Scientist: The target is a NIPSNAP domain-containing protein from Streptomyces, with this sequence: MITEYRRYRCAPDDAPDLEHRFRHLAAPLFAAHGFRVAGAWTPARTGAAGDFLYAVHWSDTQAMAEGWQRFRDDPAWQRGRRHPRYERLRPEITSTAWRPADFLGPAGRR

The starting design is a minibinder of 85 residues: QAQQQAEEAERNVMSPEELSRLVDELLRSAEQNPRNVLRSPAAKELRKSKEGADMLRSILRNMPKMTPERRRRVRAALRSAQQQQ

Predicted starting complex, target first:
Amino acid sequence: MITEYRRYRCAPDDAPDLEHRFRHLAAPLFAAHGFRVAGAWTPARTGAAGDFLYAVHWSDTQAMAEGWQRFRDDPAWQRGRRHPRYERLRPEITSTAWRPADFLGPAGRR
Amino acid sequence: QAQQQAEEAERNVMSPEELSRLVDELLRSAEQNPRNVLRSPAAKELRKSKEGADMLRSILRNMPKMTPERRRRVRAALRSAQQQQ
Repeated sequence: MITEYRRYRCAPDDAPDLEHRFRHLAAPLFAAHGFRVAGAWTPARTGAAGDFLYAVHWSDTQAMAEGWQRFRDDPAWQRGRRHPRYERLRPEITSTAWRPADFLGPAGRR
Repeated sequence: QAQQQAEEAERNVMSPEELSRLVDELLRSAEQNPRNVLRSPAAKELRKSKEGADMLRSILRNMPKMTPERRRRVRAALRSAQQQQ
């Protein structure tokens, strides 16, 4: 099992529409595609509009690559992101993937 | 008000809020009557726009792989989105 952390950054003026797209388009499609979304967060500081993080659990790196390929190729995503409210959104996306470490004991048992 | 929403659907422009609501209704129908999903009112409404039709196809493609738990998670996300507007 691996955990992928994805961070989205955009201009503050775009933040309401980016969050709206996540709520109404991305998150439902993540769930439909079986993505195990572990959570989503915004920075703890004030004034952090346009910056959020979410995590996805994958069985391995191949499952991650195939999962994102299916998601990106899904017409529901491709057409949905072209909605007039969303089509200008160009967030910067960074992704890192991590294996469980054993120094807290068995993964997910605490 | 219902009349206005029906007129918007006829113009082939479906708001993201309406899309997510109809998908939630579709999945509710599937939980109750899995064999009737394509004939549900939600499926018929989704087919009226390109956005809805694409979403319907995505859900149907993924539905054989959806466990009851996965369906509940999709519906929870859709309901959360509707409450957030």

How does it sit on the target?

Colleague: All structures and outcomes here are computed rather than measured, reflecting how a prediction rates each variant's interface. On binder helix 2, Pro16, Glu17 and Ser20 meet the area around target His20 and His24. Helix 4 runs from target Arg79, past Ala76 and Asp74, toward Ala32. The following loop also touches target Ala32, and helix 5 lies along target Gly34, Ala31, Pro28 and Arg23.

Scientist: The first trial pairs D54K in helix 4 with A77P in helix 5. What happens?

Colleague: The modelled interaction gets much weaker. Binder Asp54 rests against target Pro75 and Ala76 and forms a salt bridge with Arg79, while binder Ala77 has no consistent partner. The variant cannot be placed reliably, so its contacts are unknown. Lysine could repel the arginine and proline could disrupt helix 5, so either swap may be responsible.

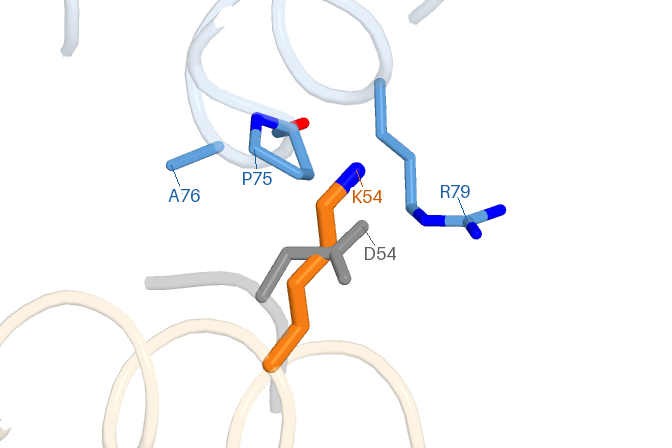
D54K, with the variant overlaid on the earlier pose, showing the old side chain in gray, the new one in orange, and target Pro75, Ala76 and Arg79 in blue. In every panel, a dashed line is a polar contact in that particular model; some don't hold up in repeat predictions, and the text doesn't count them.

Scientist: What about E17I in helix 2, with Q82P in helix 5?

Colleague: That is a poorer predicted binder. Binder Glu17 hydrogen-bonds to target His20, touches His24 and pairs with Arg85, whereas binder Gln82 only grazes target His24. No dependable arrangement emerges afterward. Isoleucine cannot make glutamate's polar interactions, and proline may fray the helix end, but their effects cannot be separated.

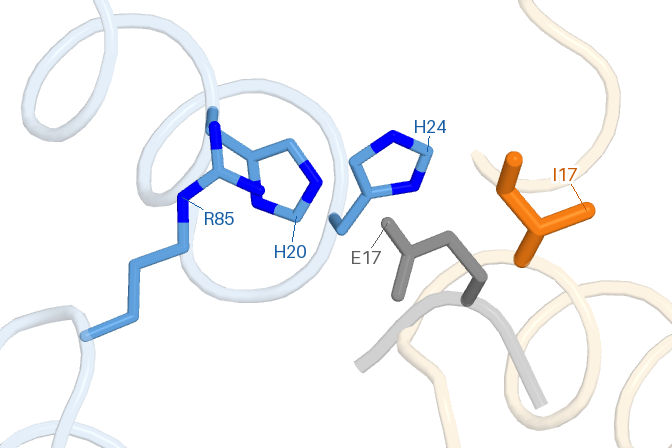
E17I beside target His20, His24 and Arg85.

Scientist: And S58E alone, in helix 4?

Colleague: It brings a large predicted loss. Binder Ser58 hydrogen-bonds to target Asp74, and with glutamate the binder's placement becomes uncertain. A longer, negatively charged side chain probably both crowds the site and repels the aspartate.

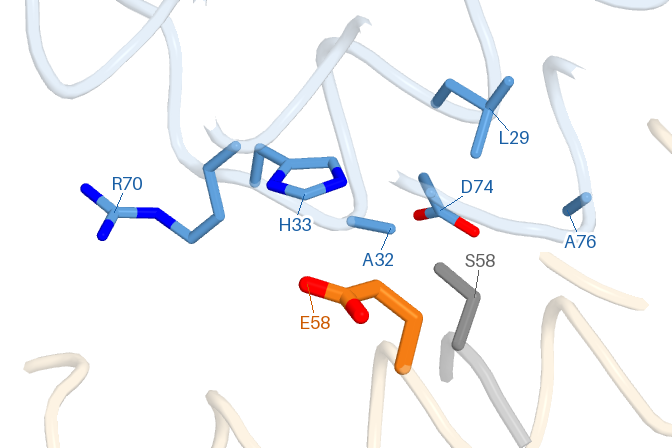
S58E among target Leu29, Ala32, His33, Arg70, Asp74 and Ala76.

Scientist: How does the design fare with M66F, in the loop after helix 4, and A81S, in helix 5?

Colleague: The modelled interface improves, and this becomes the running best. Binder Met66 touches only target Ala32, while Phe66 covers the stretch from Ala31 to Gly34. Binder Ala81 leans on target Arg23, whereas Ser81 just brushes target Phe22 and Ala27. A broad ring lying over mostly small residues is a plausible explanation, although neither swap is tested alone.

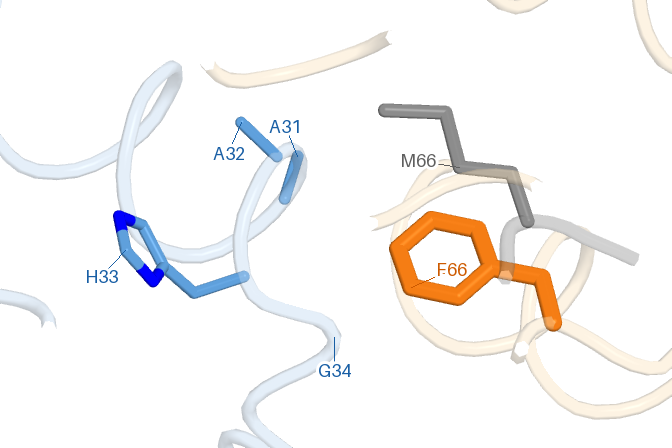
M66F with target Ala31, Ala32, His33 and Gly34.

Scientist: With those carried forward, what does E17A do?

Colleague: It weakens the modelled interaction. In the running best, binder Glu17 hydrogen-bonds to target His20 and touches His24, though the Arg85 pairing is absent. The alanine variant has no trustworthy placement. Alanine, like isoleucine, lacks a polar group, which suggests that the bond to the histidine matters.

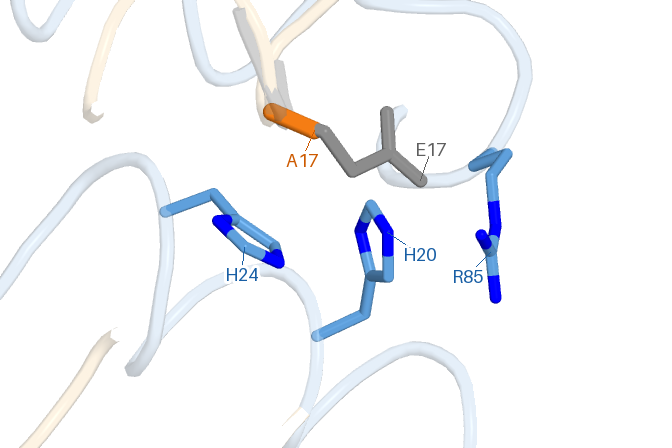
E17A near target His20, His24 and Arg85.

Scientist: Next come V23Q in helix 2 and Q82I in helix 5. What is the result?

Colleague: A predicted loss. Binder Val23 sits against target Pro28, and binder Gln82 skims target Arg23. Where the new side chains would lie is unclear. Polar glutamine may suit the nonpolar proline ring less than valine does, but the isoleucine could also contribute.

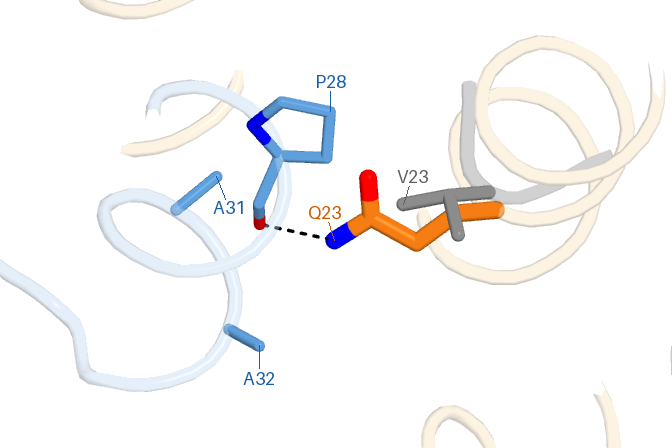
V23Q alongside target Pro28, Ala31 and Ala32.

Scientist: What comes of S58F together with R73S in helix 5?

Colleague: The modelled interface deteriorates sharply. Phenylalanine removes the hydroxyl that binder Ser58 offers target Asp74, and its ring may be too bulky. Binder Arg73 has only a glancing contact with target Arg36, so position 58 is the likelier cause. With paired swaps and no settled pose, that remains an inference.

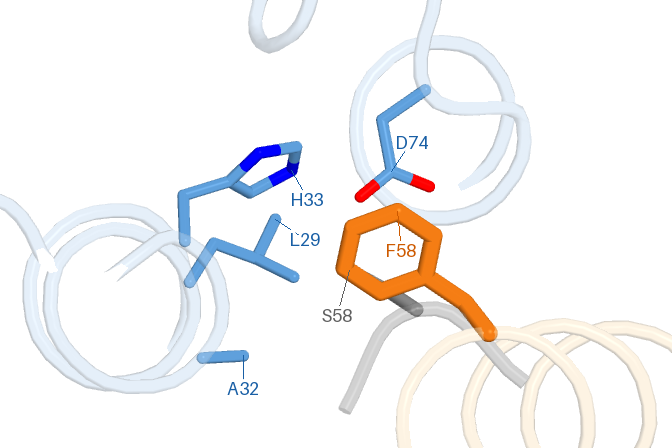
S58F with target Leu29, Ala32, His33 and Asp74.

Scientist: And S58T by itself?

Colleague: This is a better predicted binder, and it takes over as the running best. Binder Thr58 keeps the hydrogen bond to target Asp74 and also nestles against that residue, Ala32 and His33. Elsewhere, binder Leu27 reaches target Ala31, while binder Asn62 leaves target Ala32. Unlike glutamate or phenylalanine, threonine preserves the hydroxyl and adds just a methyl group, which seems to fill spare room.

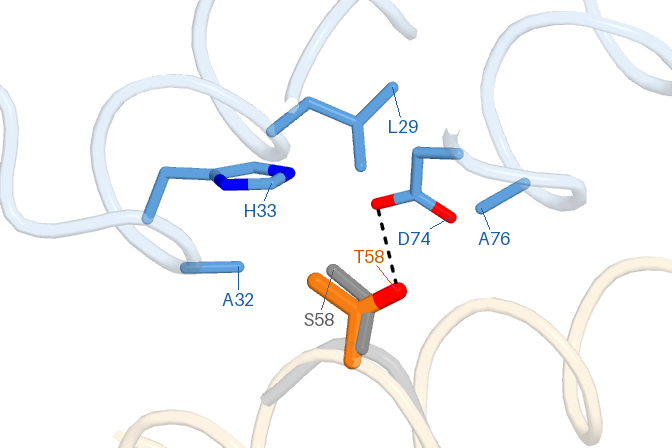
S58T among target Leu29, Ala32, His33, Asp74 and Ala76.

Scientist: From there, what about D54E with Q84A, near the end of helix 5?

Colleague: The modelled interaction gets weaker. Binder Glu54 retains aspartate's contacts with target Pro75 and Ala76 and its salt bridge to Arg79, and now also lies against that arginine. Binder position 84 has no regular partner before or after. These contacts do not explain the loss.

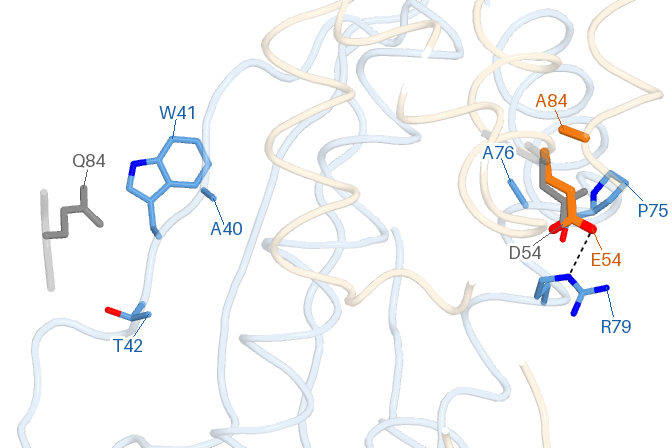
D54E and Q84A, with target Ala40, Trp41, Thr42, Pro75, Ala76 and Arg79.

Scientist: How do the neighbouring swaps R73Y and V74I in helix 5 turn out?

Colleague: Predicted binding is essentially unchanged, so neither is kept. In the running best, binder Arg73 and Val74 make no lasting contact. Tyr73 now meets target Arg36 and Ile74 meets target Ala31, so added contact need not mean a stronger modelled interaction.

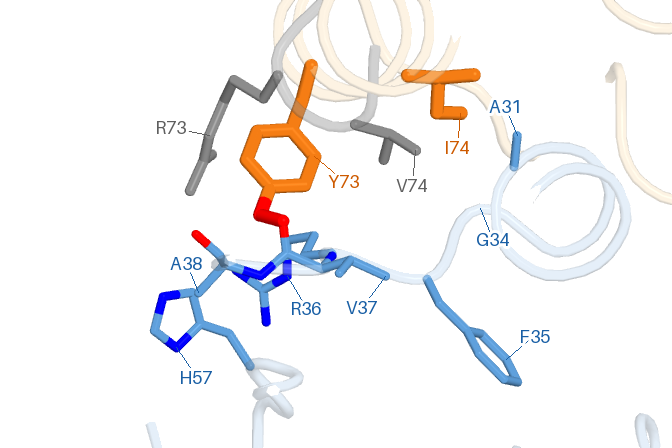
R73Y and V74I with nearby target residues including Ala31, Gly34 and Arg36.

Scientist: What happens with S20L in helix 2 and F66K in the loop?

Colleague: That makes a far poorer predicted binder. Binder Ser20 touches and hydrogen-bonds to target His24, a bond that leucine's side chain cannot make. Binder Phe66 has no stable contact in the running best, so lost ring packing is not a clear explanation, though lysine might unsettle the loop. The variant's position is unresolved, and either swap could matter.

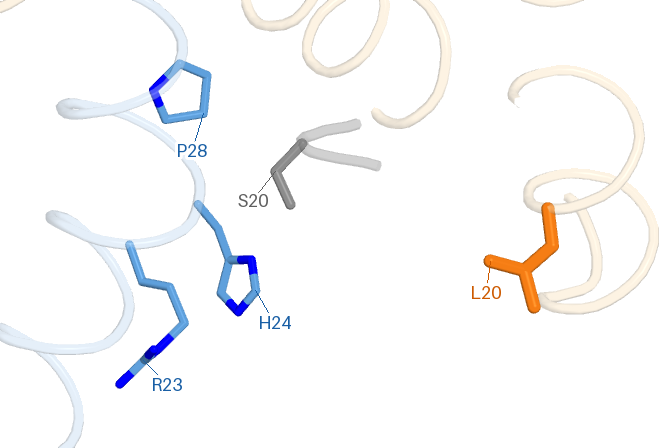
S20L, with the variant overlaid on the earlier pose, near target Arg23, His24 and Pro28.

Scientist: And K50P, in helix 4?

Colleague: The modelled interface holds about level, and the swap is not retained. Binder Lys50 lies against target Arg79, bringing like charges together. Pro50 keeps the contact without the charge. Perhaps that repulsion costs little, and proline is often tolerated near the start of a helix.

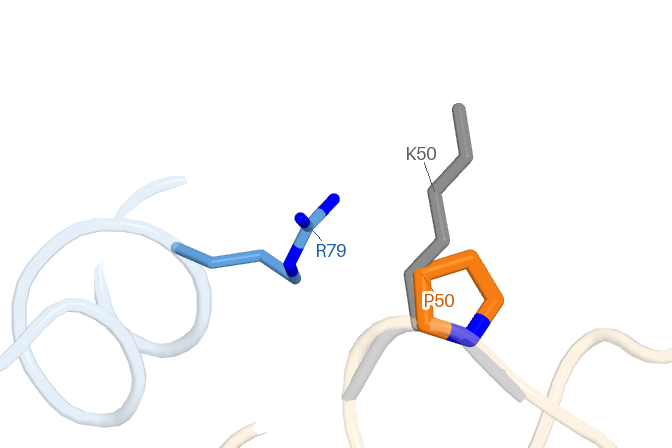
K50P next to target Arg79.

Scientist: What does Q82R do in helix 5?

Colleague: It makes little predicted difference, and the running best stands. Neither glutamine nor arginine at binder position 82 engages the target consistently, so the added charge appears to have no partner.

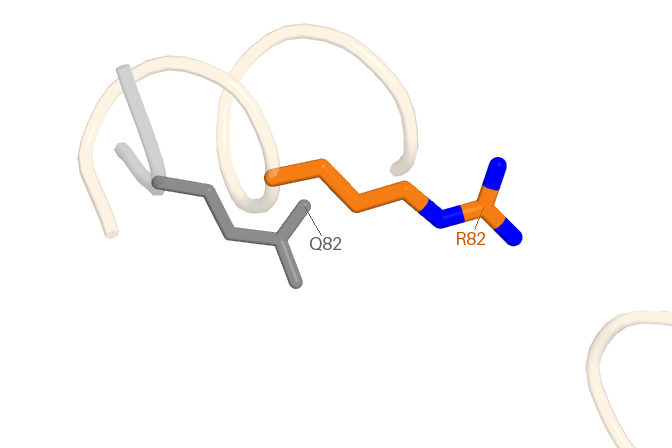
Q82R, with the old binder overlaid on the new pose and no target residue close enough to draw.

Scientist: How about L27R in helix 2 with E51D in helix 4?

Colleague: The modelled interface deteriorates. Binder Arg27 keeps leucine's contact with target Ala31 and adds a hydrogen bond to its backbone. Binder Asp51 still touches target Arg79 and gains a salt bridge, and binder Thr58 picks up target Leu29. However, binder Val23 and Ile59 come away from target Pro28 and Ala32, respectively. The lost nonpolar packing may outweigh the new polar bonds, which must compete with water.

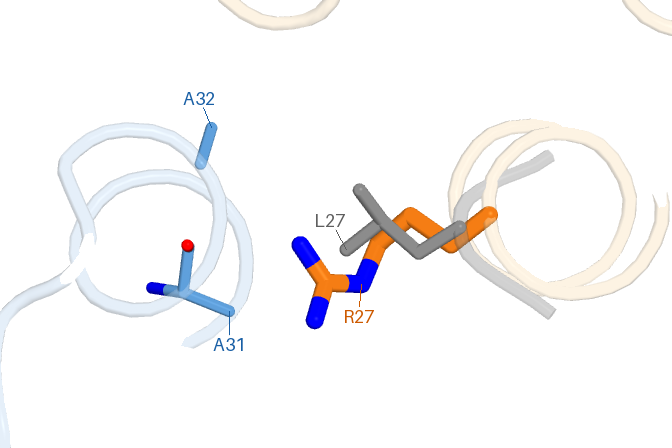
L27R beside target Ala31 and Ala32.

Scientist: What is the outcome of D54E on its own?

Colleague: It is a predicted loss, so the earlier pairing with Q84A is not needed for a decline. Binder Glu54 again keeps the contacts with target Pro75 and Ala76, and lies against Arg79 while holding the salt bridge. No missing contact accounts for it; aspartate's shorter reach may simply fit better.

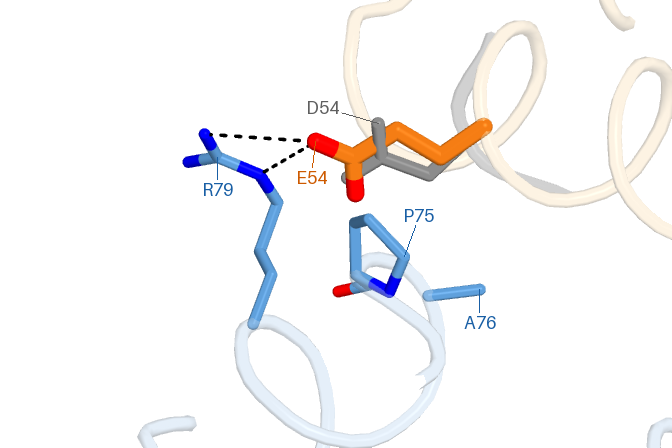
D54E with target Pro75, Ala76 and Arg79.

Scientist: And N62L, in helix 4?

Colleague: The modelled interaction gets much stronger, giving a new running best. Binder Asn62 touches target His33, while Leu62 rests on both Ala32 and His33, and the binder shifts. Its Met55 gains contact with target Ala76, its Arg61 forms a salt bridge with target Asp74, and its Arg70 hydrogen-bonds to the backbone of target Ala32. In exchange, binder Ser20 gives up its earlier hold on target His24, bonding to that residue's backbone instead, and binder Val23 leaves target Pro28. Leucine is probably easier to bury here than a polar amide, and the repositioning may supply part of the gain.

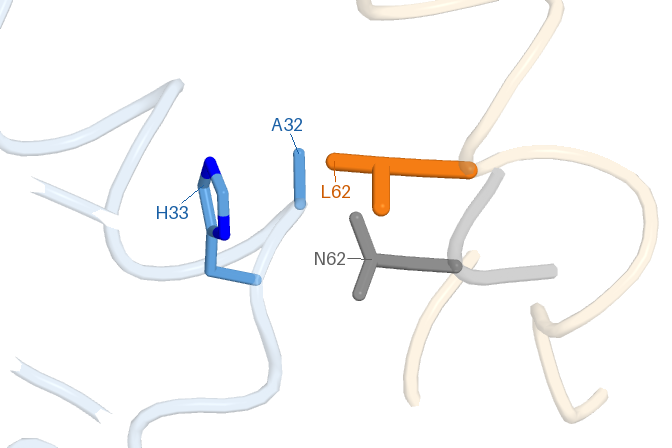
N62L beside target Ala32 and His33.

Scientist: Which design is best overall?

Colleague: The one carrying S58T, N62L, M66F and A81S. It is a far better predicted binder than the start, and its interface is modelled with confidence. Its sequence is: QAQQQAEEAERNVMSPEELSRLVDELLRSAEQNPRNVLRSPAAKELRKSKEGADMLRTILRLMPKFTPERRRRVRAALRSSQQQQ

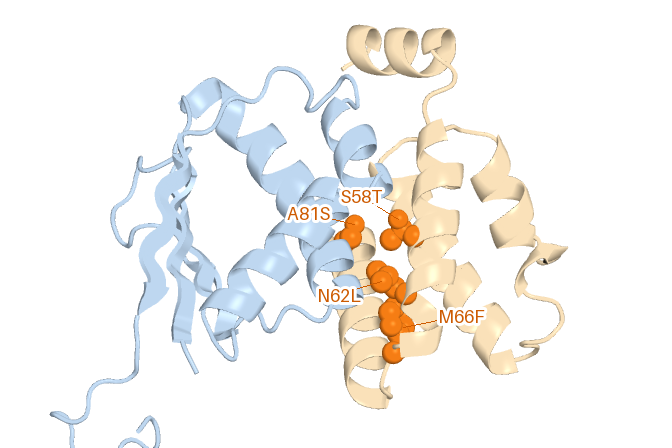
The whole final complex, with the target in pale blue, the binder in pale orange and the side chains that differ from the start as orange spheres.

Scientist: So what does this target want from a binder?

Colleague: The predictions favor a helix 4 that combines closely fitted polar groups with nonpolar packing. That means binder Asp54 against target Arg79, binder Thr58 and Arg61 at target Asp74, binder Met55 against target Leu29 and Ala76, and binder Leu62 over target Ala32 and His33. On helix 2, they favor keeping Glu17 bonded to target His20, with Pro16 and Ser20 against target His24. Binder Phe66, by target Ala32, and binder Ser81, which ends up hydrogen-bonded to target His24, are supported only as a pair.

The predictions disfavor lengthening binder Asp54 to glutamate, stripping the polar group from position 17, and putting an acid at 58. On the less certain evidence of paired swaps, they also argue against a bulky ring at 58, a positive charge at 54, prolines in helix 5, and trading nonpolar packing around target Pro28 and Ala32 for extra polar bonds.